# Mutating a nanobody against a four-helix bundle

The target is a four-helix bundle protein from Flavobacteriaceae. The site is mostly helical and mixes charged, polar and aromatic side chains.

Target sequence: MTIQRFEDLKVWQKSQDLAVLIYKQFRDSKDFGFREQITRASVSISNNIAEGFERSSNADFKRFLYFSLASNSELRSMFYLAQSL

Starting nanobody: QVQLVESGGGLVQAGGSLRLSCAASRSTSSILSMGWYRQAPGKQRELVADIFDDGIIFYADSVKGRFTIARDNAKNTAYLQMNSLKPEDTAVYYCNARPRYSYTEQLWGQGTQVTVSS

Here is the predicted structure of the unmutated complex.
């Protein structure tokens, strides 16, 4: 395996695709507070993966993946709320 | 705003023990993780230990088996028990907290010197 950049990680690529979809879905929303929070949550998923990849230890990389999982769960929760309203 | 209040630290002989604590001033927001980084002179800041609100714990390899992190969620306080201290543990130890819904924001304490004499 020769993954040398976080951009080559499939999980990072998929999380970026998700962030793009979230930005598109809420681009015209007038609920600026909710839009800001859901878009920040979506970007945080991929940013934590990227930051974790650049850490010097496997333990620290795993820790950042847990931060990313937390952001993913929060995004899912916010998205279900948006669909119910 | 959440503020971190640190205590503990000091000078100790090799083989000795110290206990650090770190309390967040507010608890109305969830604190996702609390822990410590350390920085020795001329070195990069490195993870020591981190504990999540669900009890998941991460340790640096260099401290596994010697350090124990614990958390009191009701008090928003984390504790780092440092046993079998070595001179290479000498560093400034910084409490770190990451609130939920702050995503990339981190809160840092002012730092506590730990010095382990041989």
């Amino acid at each position: 395996m020769t993954i040398q950049r976080f951009e080559d990680l499939k999980v990072w690529q998929k999380s970026q695709d998700l962030a793009v979809l979230i930005y598109k879905q809420f681009r015209d929303s007038k609920d600026f507070g909710f839009r800001e929070q859901i878009t920040r949550a979506s970007v945080s998923i991929s940013n934590n993966i990227a930051e974790g990849f650049e850490r010097s230890s496997n333990a620290d990389f795993k820790r950042f993946l847990y931060f990313s999982l937390a952001s993913n769960s929060e995004l899912r929760s916010m998205f279900y709320l948006a669909q119910s309203l | 705003q959440v503020q971190l209040v640190e205590s503990g630290g000091g000078l100790v002989q090799a083989g000795g023990s110290l206990r650090l604590s770190c309390a967040a001033s507010r608890s109305t927001s969830s604190i996702l993780s609390m822990g410590w980084y350390r920085q020795a002179p001329g070195k990069q800041r490195e993870l020591v230990a981190d504990i999540f609100d669900d009890g998941i714990i991460f340790y640096a390899d260099s401290v596994k088996g010697r350090f124990t992190i614990a958390r009191d969620n009701a008090k928003n306080t984390a504790y780092l028990q440092m046993n079998s201290l070595k001179p290479e543990d000498t560093a400034v130890y910084y409490c770190n907290a990451r609130p939920r819904y702050s995503y990339t924001e981190q809160l840092w304490g002012q730092g506590t010197q730990v010095t382990v004499s041989s």

Every structure and outcome here comes from prediction, and no binding has been measured. Residues are numbered sequentially along each chain, without an antibody numbering scheme. Each round mutates the nanobody and compares it with the baseline, the best design so far.

1. What do F58→R in CDR2 and Y103→I in CDR3 do? Result: the pair is far inferior by the score. F58 lies against the target's K62, R63 and Y66, and Y103 against its R40, A41 and E74. The variant has no reliable pose. Arginine beside two positive target residues may be repelled, but neither mutation is tested alone.

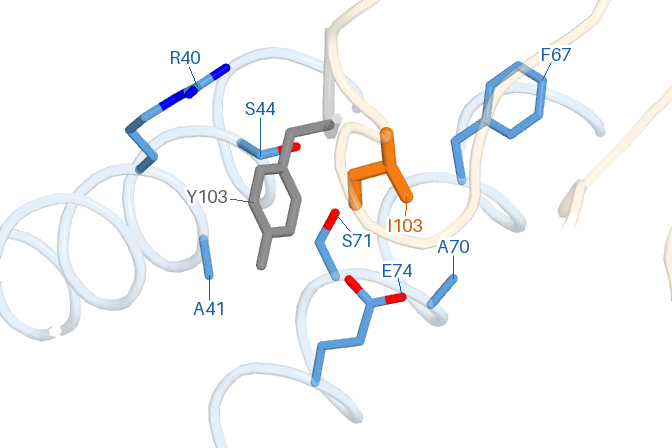
Y103→I overlaid on the baseline pose near target R40, A41 and E74, with the old side chain gray, the new one orange and target residues blue. Dashes in these pictures mark polar contacts in a single prediction; some don't hold up in repeat predictions, and the text doesn't count them.

2. How about D50→Y in CDR2 with Y103→F? Result: by the score, far inferior. No convincing pose emerges. D50 forms a salt bridge with the target's R63, which neutral, bulky tyrosine cannot reproduce, while phenylalanine keeps the ring at 103 but drops its hydroxyl.

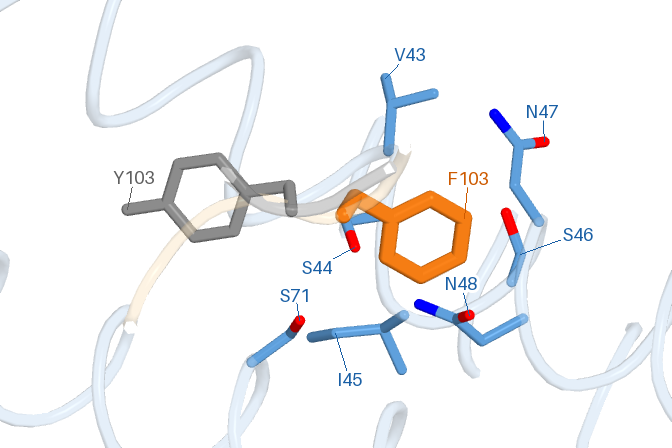
Y103→F overlaid on the baseline pose near target S44, N48 and S71.

3. What if CDR3 takes R98→V and Y103→L? Result: the score rates this far inferior. R98 rests on the target's F67, and valine may be too short to replace it. With no dependable pose, the two effects cannot be separated.

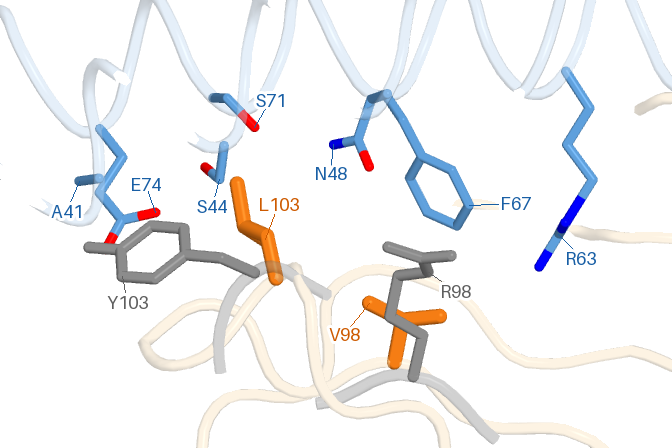
R98→V and Y103→L near target S44, N48, F67 and E74.

4. How does D50→Y fare with Y101→K in CDR3? Result: it is far inferior by the score. The baseline's Y101 leans on the target's E74, but the variant cannot be placed confidently. Both variants with tyrosine at 50 have lost their pose, suggesting a poor fit beside the target's R63.

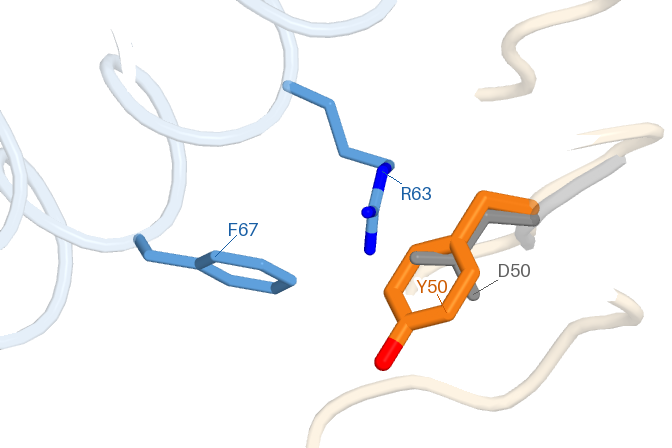
D50→Y overlaid on the baseline pose beside target R63 and F67.

5. What comes of F52→D in CDR2 plus R98→I? Result: a far inferior design by the score, with no trustworthy pose. F52 nestles among the target's R63, Y66 and F67. Aspartate might suit the arginine, but offers little to the two rings, and isoleucine also alters the contact with F67.

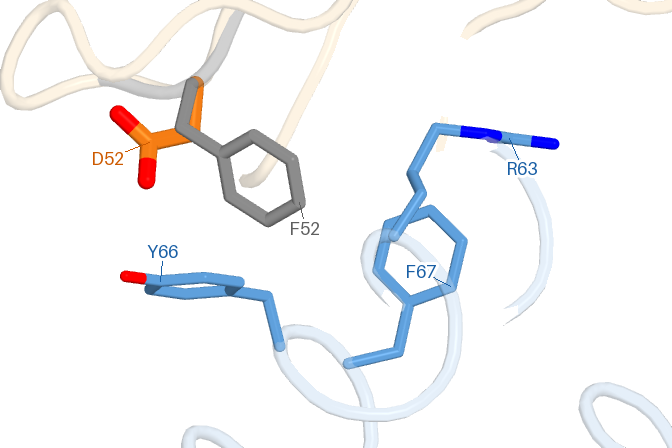
F52→D overlaid on the baseline pose among target R63, Y66 and F67.

6. And F52→Y with Y103→N? Result: this too is far inferior by the score. Position 52 gains only a hydroxyl, while 103 loses the ring lying on the target's R40, A41 and E74. The pose is too uncertain to show which matters.

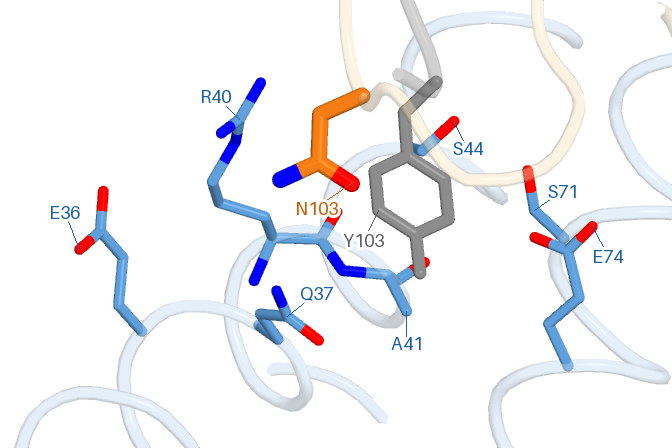
Y103→N overlaid on the baseline pose near target R40, A41 and E74.

7. What happens with N96→D and Y101→K, both in CDR3? Result: superior by the score, the pair becomes the baseline. N96 has no consistent contact, whereas D96 forms a second salt bridge to the target's R63. K101 gives up the packing on target E74 and just grazes R40. The binder's S33 also picks up target F67, and its Y37 hydrogen-bonds to target D60. The added charge pairing plausibly helps, though it is not isolated.

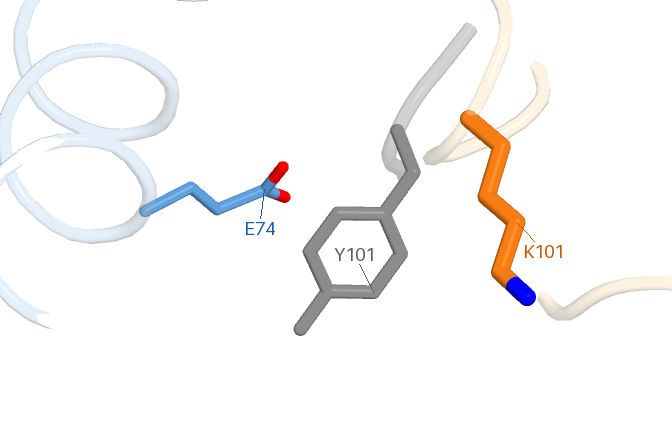
Y101→K beside target E74.

8. What does F58→L do alone? Result: it is superior by the score and is carried forward. Leucine keeps the packing on the target's K62 and R63 but leaves Y66. The binder's S33 and D54 also lose contact with target F67 and Y66, respectively. These losses do not explain the gain, but a ring is evidently unnecessary at 58.

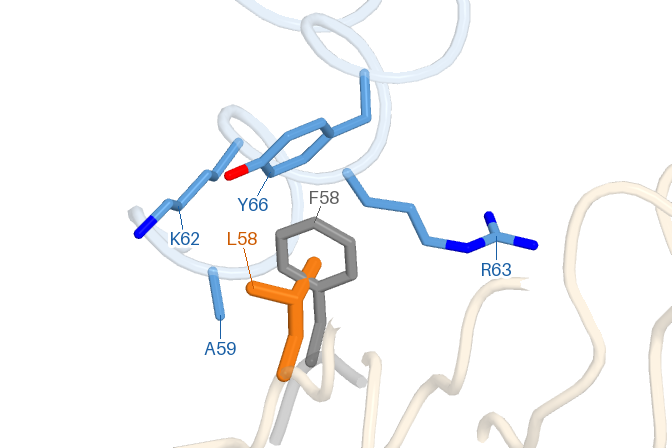
F58→L near target A59, K62, R63 and Y66.

9. Where do D50→Q and Y103→G lead? Result: the score is about level, so the baseline stays. Q50 trades the salt bridge to target R63 for a hydrogen bond, perhaps tolerable with D96 present. Glycine sheds Y103's packing and its hydrogen bonds to target S44 and E74. The binder's S102 may compensate by reaching target A41 and S71, although K101 now sits near the like-charged target R40.

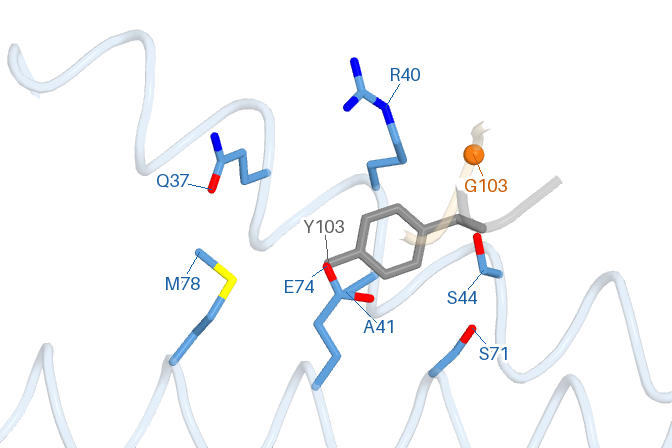
Y103→G near target R40, A41, S44 and E74.

10. What about L32→F in CDR1 with R100→Y in CDR3? Result: the variant is inferior by the score. F32 keeps leucine's contacts with target F67 and A70 and adds Y66. Y100 loses arginine's faint touch on target A70 and E74. The binder's K101 and Y103 even gain hydrogen bonds, so the contacts give no clear reason for the drop.

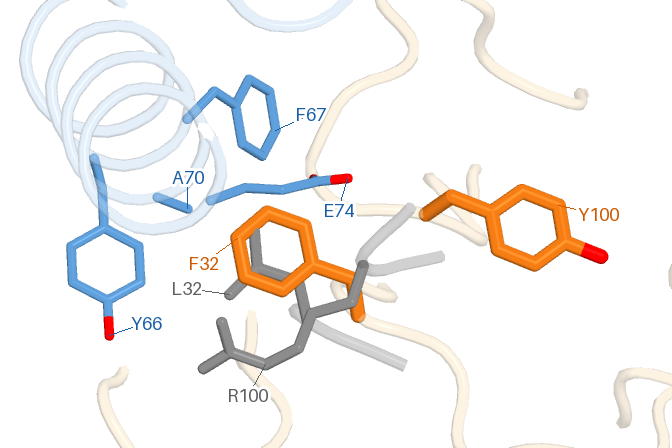
L32→F and R100→Y near target Y66, F67, A70 and E74.

11. How do I56→G in CDR2 and the reversal K101→Y compare? Result: they roughly tie with the baseline by the score and are not kept. Glycine drops the contact with target Y66. Y101 packs on target E74, which lysine only brushes, and its backbone hydrogen-bonds to target Q37. The changes may cancel, or both may matter little.

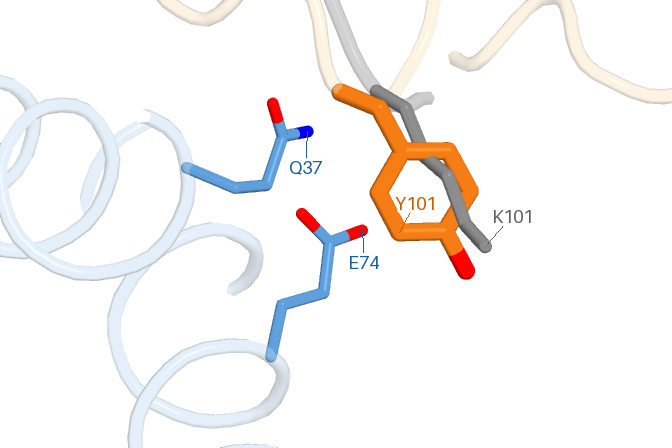
K101→Y near target Q37 and E74.

12. What follows from F52→V and R98→W? Result: by the score, the design is far inferior, and no clear pose remains. Valine shrinks the surface offered to target R63, Y66 and F67. Tryptophan probably cannot mimic flexible R98, which in this baseline both covers F67 and hydrogen-bonds to target N48.

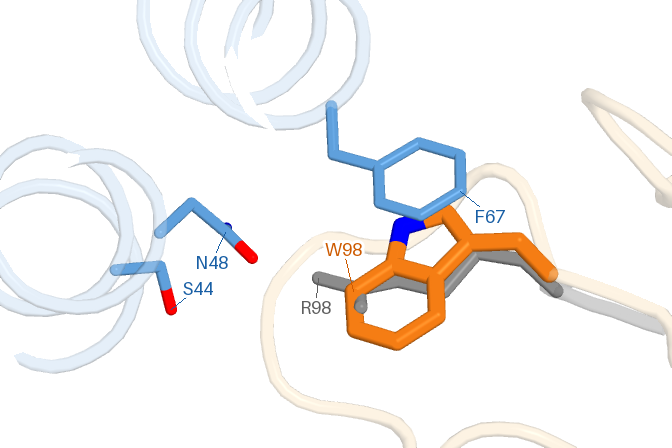
R98→W near target S44, N48 and F67.

13. How does L32→V fare alone? Result: the score marks it inferior. Valine, one carbon shorter, no longer holds contact with target F67 and A70. That lost hydrophobic packing likely outweighs a new backbone hydrogen bond from the binder's Y103 to target N48.

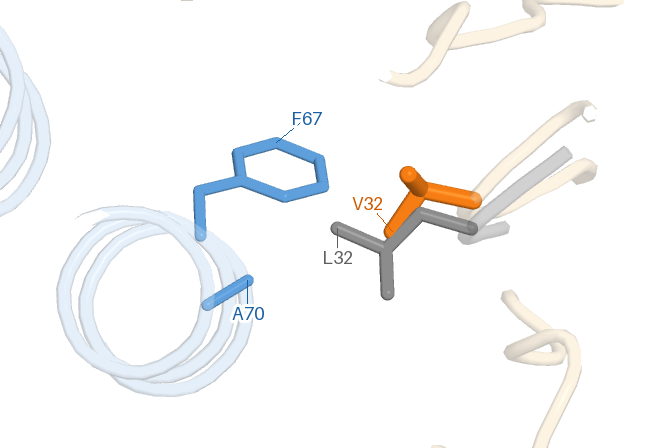
L32→V beside target F67 and A70.

14. What do Y103→M and Q106→W bring to CDR3? Result: a design superior by the score, and a new baseline. Methionine gives up tyrosine's hydrogen bonds to target S44 and E74 and lies along E36, Q37 and R40. Q106 only skims target R63 and F67, whereas W106 packs against F64 and F67. The binder's S33 also gains a hydrogen bond to target R63. Covering the aromatic patch is a plausible benefit, but neither mutation can be credited alone.

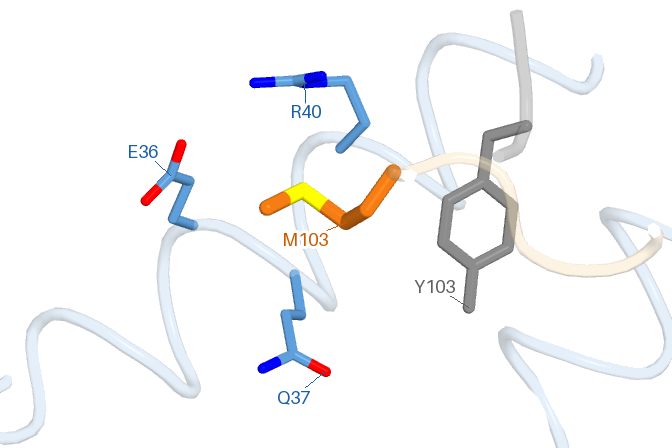
Y103→M near target E36, Q37 and R40, with the old binder overlaid on the new pose.

15. What of R98→N with S102→L in CDR3? Result: this pair is far inferior by the score and yields no credible pose. Asparagine may lack R98's reach to target N48 and F67. Leucine has no hydroxyl to replace that of S102, which hydrogen-bonds to target E74 and the backbone of A41.

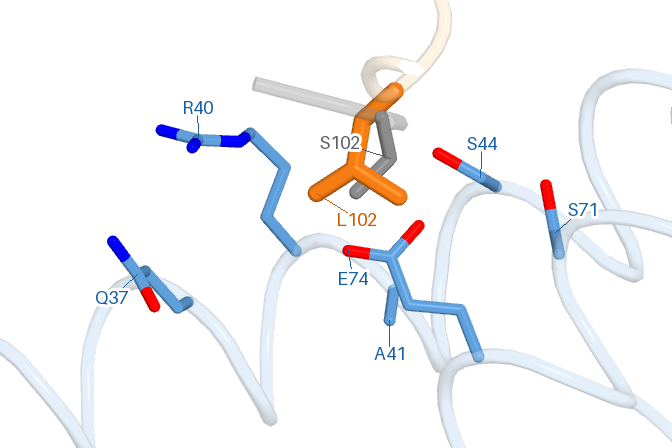
S102→L near target R40, A41 and E74.

16. What does I56→G do by itself? Result: the score is essentially unchanged, and the baseline stands. The contact with target Y66 disappears, so it seems dispensable. That suggests the reversal at 101 in round 11 was also near neutral, pointing indirectly to D96 in round 7.

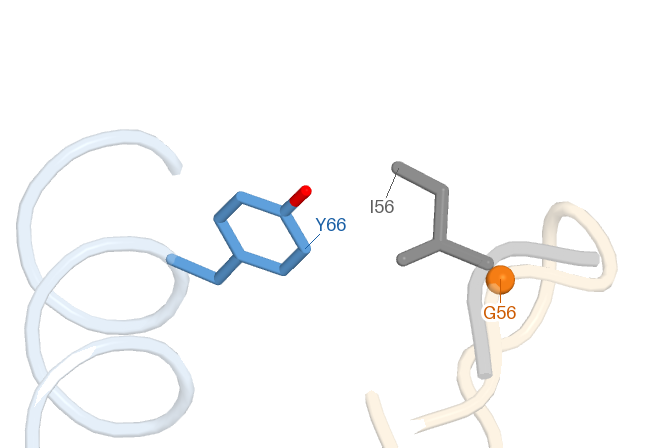
I56→G beside target Y66.

The best design is the one from round 14, carrying F58→L, N96→D, Y101→K, Y103→M and Q106→W. It is far superior to the start by the score, and its predicted interface is moderately confident.

Final nanobody: QVQLVESGGGLVQAGGSLRLSCAASRSTSSILSMGWYRQAPGKQRELVADIFDDGIILYADSVKGRFTIARDNAKNTAYLQMNSLKPEDTAVYYCDARPRKSMTEWLWGQGTQVTVSS

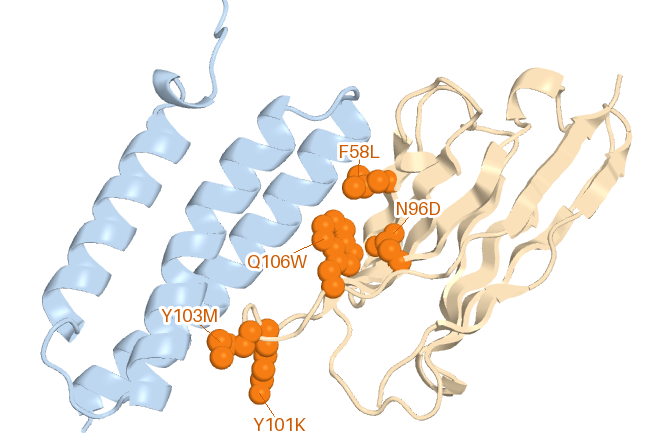
The final complex, with the target pale blue, the nanobody pale orange and side chains that differ from the start as orange spheres.

What does this target want? The predictions favor acidic and polar partners around its R63, supplied by the binder's D50, D96, S33 and Y37. They also favor hydrophobic cover for its aromatic patch of F64, Y66 and F67, supplied by the binder's L32, F52 and W106, with long R98 bridging target F67 and N48. On the binder, leucine is preferred to phenylalanine at 58, small polar S102 suits target A41 and E74, and methionine at 103 fits along target R40. Positions 56 and 101 look forgiving.

The predictions argue against shortening L32 to valine and against tyrosine at 50. Every replacement of F52, R98 or S102 came with a lost pose, so these are best left alone, although each was only tested alongside another mutation.